The target is a universal stress protein from Halobacteriales.

Target sequence: MRQTSDVDIVVATDGSEAASRGVDHALAIAETWDATVHALTVVPVPDDHATALPSAGREQADRRGQTLVLSVAARALDRDLCAETAVRYGRPHRVIASYADEVGANLIVLGGRENADYQGSMASRVAMATDRNVAPM

Starting minibinder sequence: MKVKLANIEFEFDDLGNIVEAVMLDEPLPPGEEAKVIYETAKGRVRATAYRAENGTIILDFEELR

Backbone model:
């Protein structure tokens, strides 16, 4: 049996209070649509470049990221929804778009930021990155 | 309160929680941005929706103090 409907929702969270409201909205929408929730957190790399966090720093970021996305998944499961989780590294708008393409998302839910790279036109930045990832086929 | 963002119609309660979301049959053209501002107990929220060319909807919720 396929997971529920063909609707997949990506929700990106950084653990902030603003992102928590985006998660609340994503879960409410998913419950209405019986959608699969894909909880994503993006660990921004310093100076937005690459790649090699020291091994200990990588482990700490992984643990924090897993805690964040597992919390979202648990709330989705409490609503009888299917859930997936991911922790990724990179520039948030590019990572969000790439992950959404990977899972075939119908909807991407972002949370407003108190002070971060999500300010302003983050929705349009993610959309532009998504359009760049669209295959001509 | 009912609000249409992109091709989705949302119903919000007085606290700003989504209580219903309905996908509309009529597609919106890609590249259109829709915005709504609503009140919550903690302040105003602006919801922005954008539809990418592949049909994916991006929703962004911004708290306005």

All structures and binding outcomes here are computed predictions, not laboratory measurements.

The first variant puts aspartate in place of the binder's Glu20 and glycine in place of Ile57. Glu20 grazes the target's Thr32, while Ile57 forms backbone hydrogen bonds with target Asn106 and Ile108 and rests against Leu107. Relative to the starting design, the edits leave the predicted association about the same, so that design remains the current lead. Asp20 still grazes Thr32. Gly57 loses the Leu107 contact but keeps the hydrogen bonds, suggesting that the backbone matters most here.

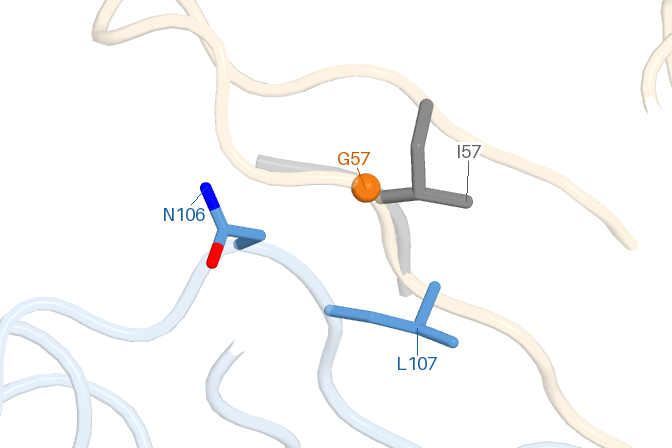
Glycine in place of Ile57 beside target Asn106 and Leu107, with the old side chain gray, the new residue orange and the target's residues blue. Only one of the repeated predictions is pictured each time, with dashes for its possible hydrogen bonds; only those that persist from model to model count as bonds in the text.

Next come serine in place of Glu20, alanine in place of Val45, lysine in place of Glu53 and leucine in place of Ile57. Val45 has no steady contact, while Glu53 lies against the target's like-charged Asp131 and hydrogen-bonds to it through the backbone. With these edits, predicted binding goes up, and the variant becomes the current lead. Lys53 keeps the Asp131 contacts without the charge conflict, and the other positions behave as before. Relief of repulsion is a plausible reason, though no edit is tested alone.

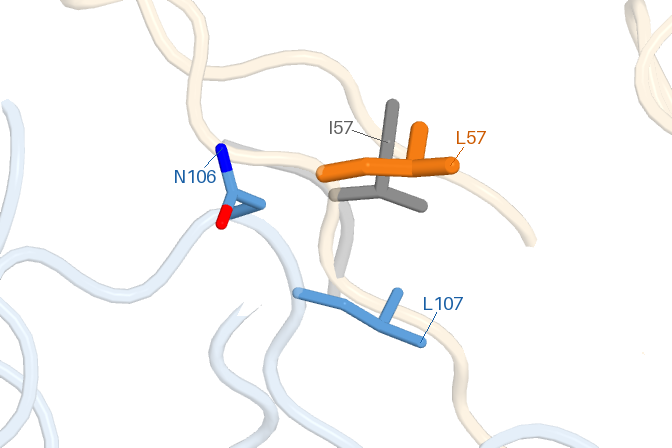
Leucine in place of Ile57, with target Asn106 and Leu107.

Valine is then tried in place of the binder's Leu59, which touches target Leu107 and pairs its backbone with Ile108 and Leu110. This variant's modelled binding is on par with that of the current lead, which is retained. Val59 preserves all these contacts, so a smaller hydrophobic side chain seems sufficient.

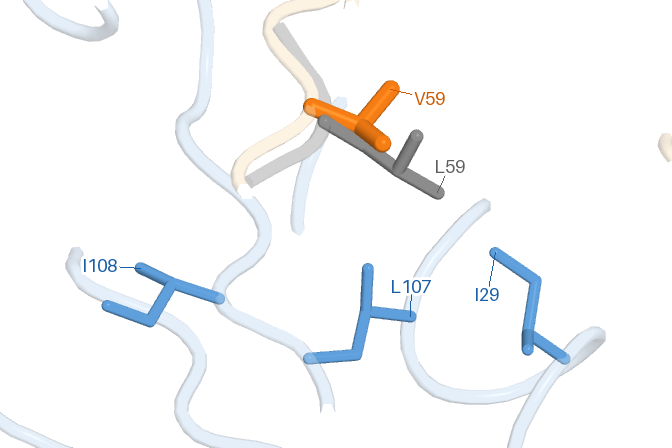
Valine in place of Leu59, with target Ile29, Leu107 and Ile108.

Another variant has isoleucine in place of the same Leu59. The likely effect is that binding gets neither appreciably stronger nor weaker, and leucine stays. Ile59 also touches target Leu107 and keeps the strand pairing. The position appears indifferent to how a modest aliphatic side chain branches.

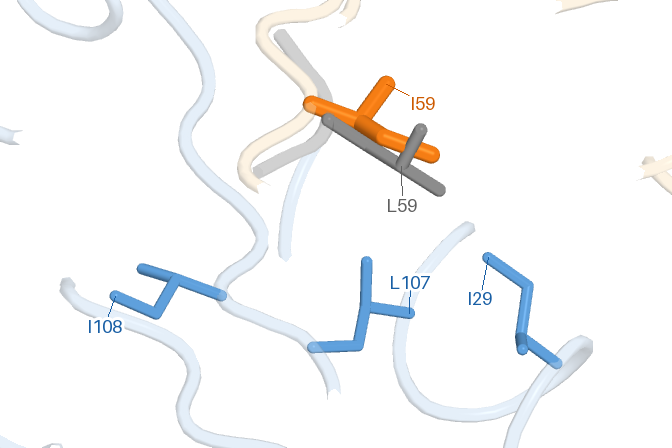
Isoleucine in place of Leu59, with target Ile29, Leu107 and Ile108.

Along the same binder strand, one variant combines isoleucine in place of Leu57, valine in place of Ile58, serine in place of Asp60 and tyrosine in place of Phe61. On the target, Leu57 touches Leu107; Ile58 nestles among Ile108, Leu110, Ala123, Val126 and Ala127; Asp60 meets Leu110 and Ala123; and Phe61 meets His25 and Val109. Relative to the current lead, the edits weaken the predicted association and are dropped. Ile57 and Val58 keep their partners, but Ser60 only skims its own, and Tyr61 trades Val109 for Arg21. Looser hydrophobic packing may be responsible.

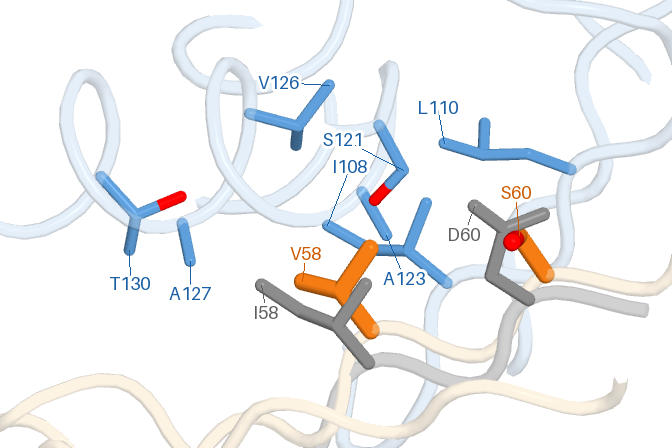
Valine in place of Ile58 and serine in place of Asp60, with target Ile108, Leu110, Ala123, Val126 and Ala127.

Valine in place of Ile58 and tyrosine in place of Phe61 return, now with aspartate in place of Phe10 and glutamine in place of Glu62. Phe10 touches target Ile29, while Glu62 has no steady partner. Computed binding goes down, and the lead is unchanged. Asp10 loses Ile29, Tyr61 again loses Val109, and Gln62 brushes target Arg113 and Asn115. The binder shifts, and its Ile18 leaves target His25, Ala28 and Ile29. A charge probably suits this nonpolar patch poorly, though any of the edits could contribute.

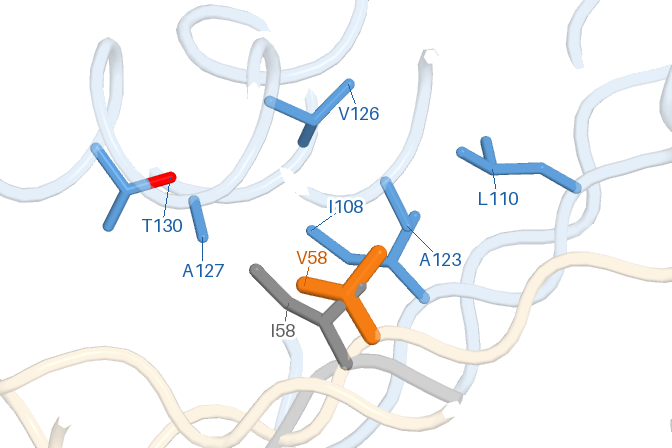
Valine in place of Ile58, with target Ile108, Leu110, Ala123, Val126 and Ala127.

The next variant carries valine in place of Phe10, asparagine in place of Lys53, valine in place of Asn54 and tryptophan in place of Thr56. The old residues touch target Ile29, Asp131, Val134 and Ile108, respectively, and Thr56 also hydrogen-bonds to the backbone of Ala105. Its predicted binding is far weaker than that of the current lead, and it is discarded. The complex cannot be modelled reliably, so the new contacts are unknown. Bulky tryptophan might crowd the start of the paired strand, but this is conjecture.

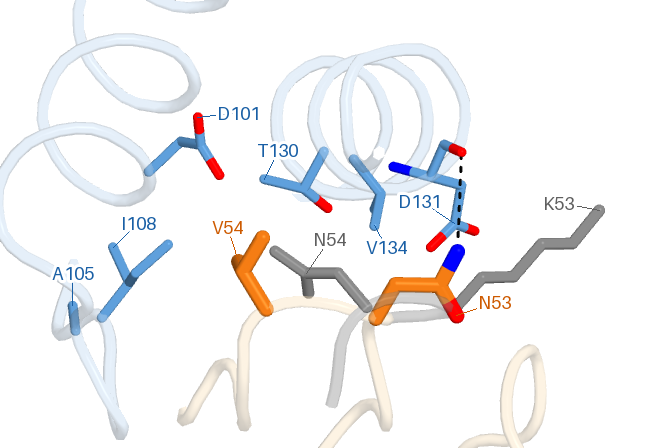
Valine in place of Asn54 and asparagine in place of Lys53, with target Thr130, Asp131 and Val134.

Glutamate now goes in place of the binder's Asp60, which rests on target Leu110 and Ala123. The expected effect is that binding gets stronger, and this variant becomes the current lead. Glu60 keeps both contacts and adds a hydrogen bond to target Ser121, although a few contacts elsewhere come and go. The extra methylene probably lets the side chain lie across nonpolar surface while its carboxylate reaches a polar partner.

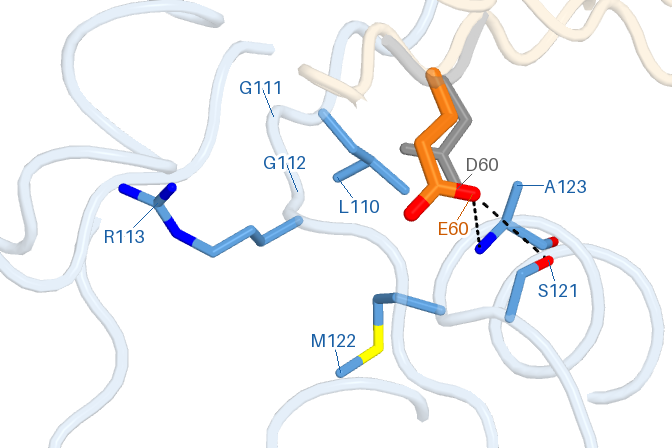
Glutamate in place of Asp60, with target Leu110, Ser121 and Ala123.

Two loop edits follow, leucine in place of Ile18 and proline in place of Asp25. The binder's Ile18 sits against target His25, Ala28 and Ile29, while its Asp25 makes no lasting contact. Relative to the current lead, the pair strengthens the predicted association, and both are carried forward. Leu18 has the same partners and Pro25 has none, so the contacts offer no clear explanation. Leucine may fit the helix better, or proline may stiffen its loop.

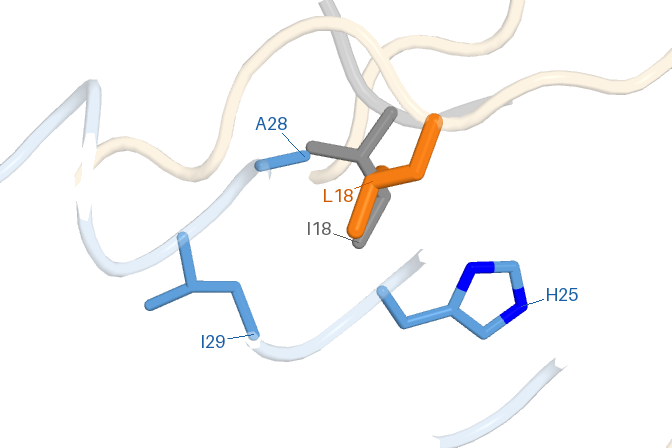
Leucine in place of Ile18, with target His25, Ala28 and Ile29.

Arginine in place of Met23 is then paired with phenylalanine in place of Glu62. Met23 lies against target Trp33, and Glu62 lightly touches Gly112 and Glu114. Predicted binding goes down sharply, and neither edit is kept. Arg23 still meets Trp33, and Phe62 settles on target Gly112 and Arg113, but the binder's Glu63 loses its backbone hydrogen bonds to Gly112 and Glu114. Either the frayed strand or the new charge could be at fault.

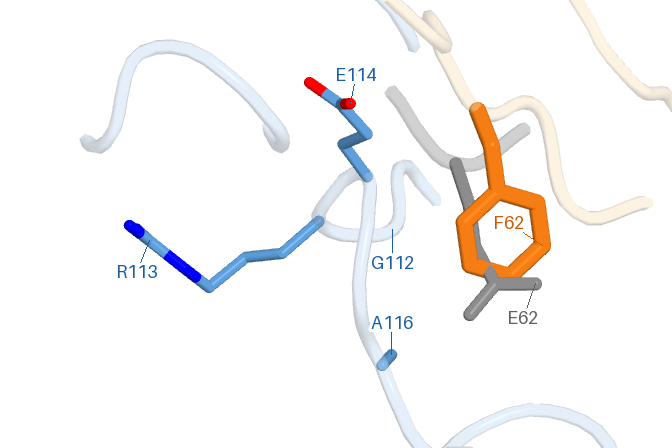
Phenylalanine in place of Glu62, with target Gly112, Arg113 and Glu114.

Arginine in place of Met23 appears again, with leucine in place of Val19, which grazes target Thr32. This variant's computed binding is weaker than that of the current lead, which stands. Leu19 and Arg23 keep the old partners, while the binder's Asn54 loses target Val134. The contacts explain little, but suspicion falls on the recurring arginine.

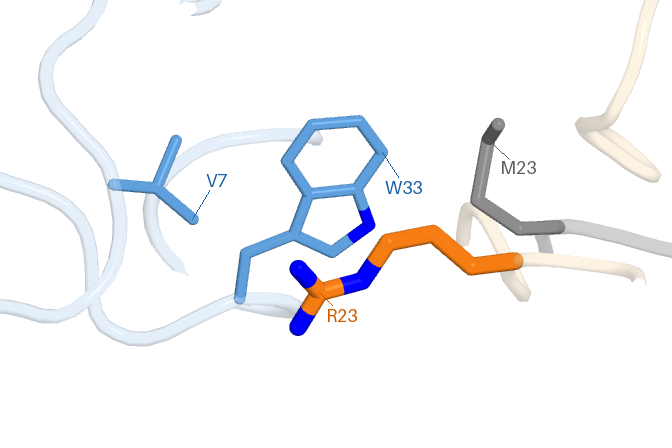
Arginine in place of Met23, with target Val7 and Trp33.

Back on the paired strand, arginine goes in place of Leu59 and glutamate in place of Phe61. Leu59 touches target Leu107, Phe61 covers His25, Ile29 and Val109, and both make backbone hydrogen bonds to the target's strand. The likely effect is that binding gets much weaker, and the variant is set aside. No dependable binding arrangement emerges. Burying charged groups costs them their water, which probably makes this hydrophobic stretch a poor home for them.

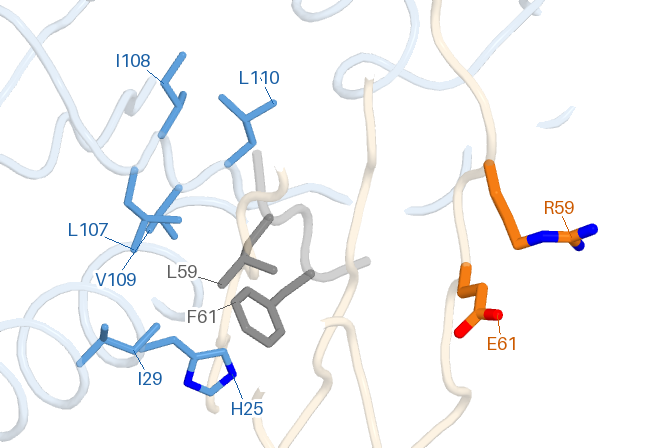
Glutamate in place of Phe61 and arginine in place of Leu59, laid onto the earlier design's pose, with target His25, Ile29, Leu107 and Val109.

Proline in place of Ala6, a binder loop residue with no steady contact, now accompanies arginine in place of Met23 beside target Trp33. Relative to the current lead, these edits weaken the modelled association and are not adopted. Pro6 stays clear of the target and Arg23 stays on Trp33, which again leaves the arginine the likelier cause.

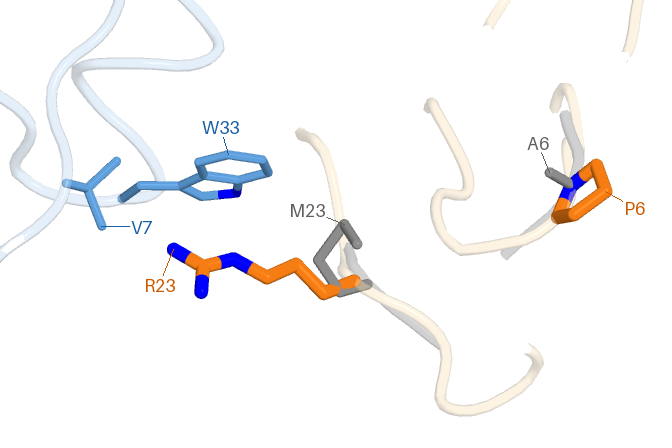
Arginine in place of Met23 and proline in place of Ala6, with target Val7 and Trp33.

Another variant has alanine in place of Ser20, leucine in place of Glu60, alanine in place of Glu62 and isoleucine in place of Leu64. Ser20 and Glu62 make only glancing contacts, and Leu64 rests on target Glu114. In the current lead, Glu60 hydrogen-bonds to the backbone of target Ala123. Predicted binding goes down, so the lead holds. Leu60 adds contact with target Gly111 but has no side-chain hydrogen bond, Ala62 settles on Gly112 and Glu114, and Ile64 loosens from Glu114. The lost hydrogen bond may matter, though it is not isolated.

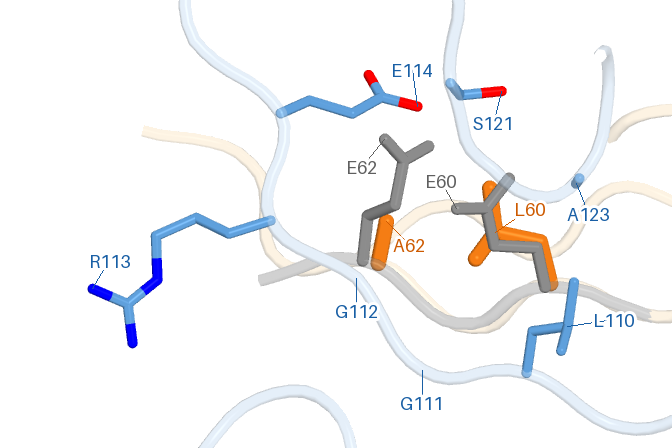
Leucine in place of Glu60 and alanine in place of Glu62, with target Leu110, Gly111, Gly112, Glu114 and Ala123.

Glutamate is next tried in place of the binder's terminal Arg65, which lies near the like-charged target Arg113. This variant's predicted binding is weaker than that of the current lead, and arginine stays. Glu65 finds no steady partner. The contacts do not account for the loss, although the target's acidic Glu114 is nearby and might disfavor another carboxylate.

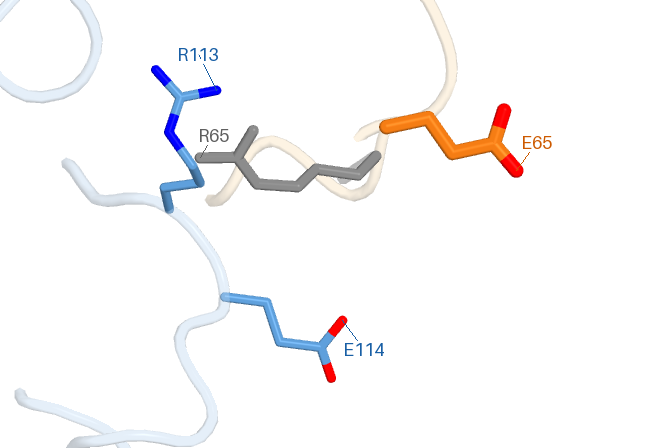
Glutamate in place of Arg65, with target Arg113 and Glu114.

Glutamate in place of Asp14, which has no steady target contact, is combined with arginine in place of Met23. The expected effect is that binding gets far weaker, and both edits are dropped. Glu14 gains no partner and Arg23 remains against target Trp33. Since the other change is so conservative, the arginine is again the probable cause.

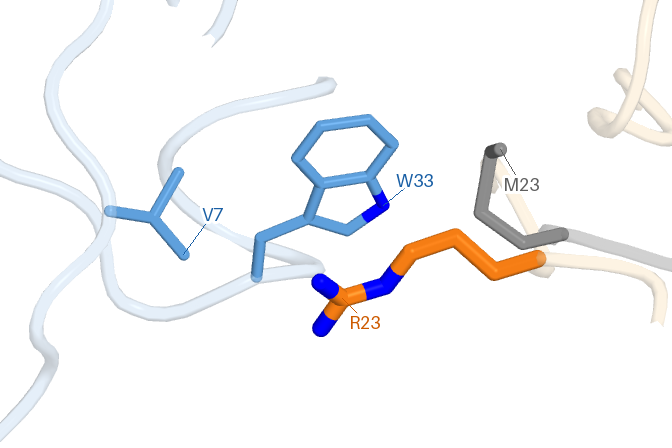
Arginine in place of Met23, with target Val7 and Trp33.

Arginine in place of Met23, the binder residue resting on target Trp33, is also tested alone. Relative to the current lead, it greatly weakens the predicted association and is not kept. Arg23 still touches Trp33, and the binder even gains contacts elsewhere, so lost packing is no explanation. Arginine can stack favorably on tryptophan, but this site seems to prefer neutral methionine, perhaps because the charge is poorly solvated. This edit alone could account for the decline of every variant containing it.

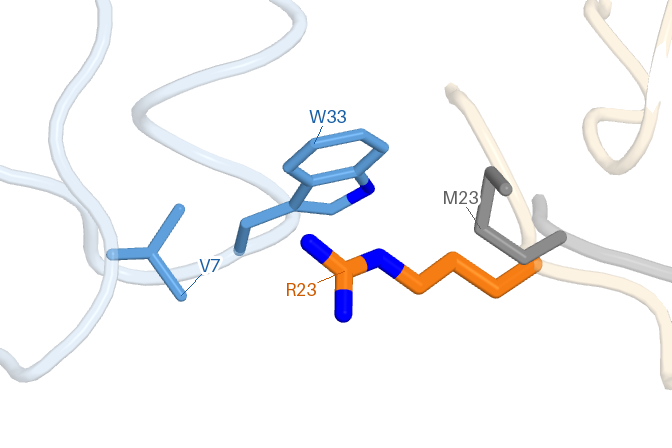
Arginine in place of Met23 as the sole edit, with target Val7 and Trp33.

The best design overall is the current lead, which has a confidently modelled interface and is predicted to bind far better than the starting design. Its edits are Leu18, Ser20, Pro25, Ala45, Lys53, Leu57 and Glu60.

Final sequence: MKVKLANIEFEFDDLGNLVSAVMLPEPLPPGEEAKVIYETAKGRARATAYRAKNGTLILEFEELR

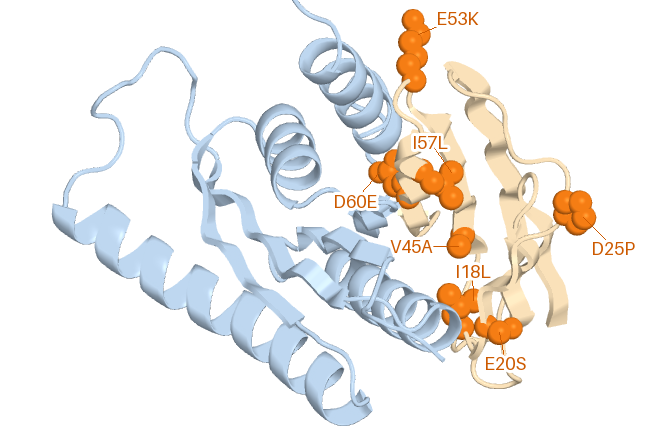
The whole final complex, with the target pale blue, the binder pale orange and the side chains that differ from the start as orange spheres.

The predictions favor a binder whose residues 57 to 63 pair, backbone to backbone, with the target from Asn106 to Glu114. Position 57 appears permissive, and position 59 accepts leucine, valine or isoleucine. The favored strand also places Ile58 between target Ile108 and the helix bearing Ala123, Val126 and Ala127, and Phe61 against His25, Ile29 and Val109. Position 60 does best with glutamate, which both packs and hydrogen-bonds, while Glu63 forms salt bridges with target Arg21 and Arg113.

Around that strand, the predictions favor leucine at binder position 18 against target His25, Ala28 and Ile29, methionine at 23 against Trp33, and lysine at 53 beside Asp131, although the leucine and lysine were tested only alongside other edits. They argue most clearly against arginine at 23, and also against glutamate at 65. On the less certain evidence of combined edits, they discourage charges at 10, 59 and 61, valine at 58 together with tyrosine at 61, and a side chain at 60 that is short or unable to hydrogen-bond.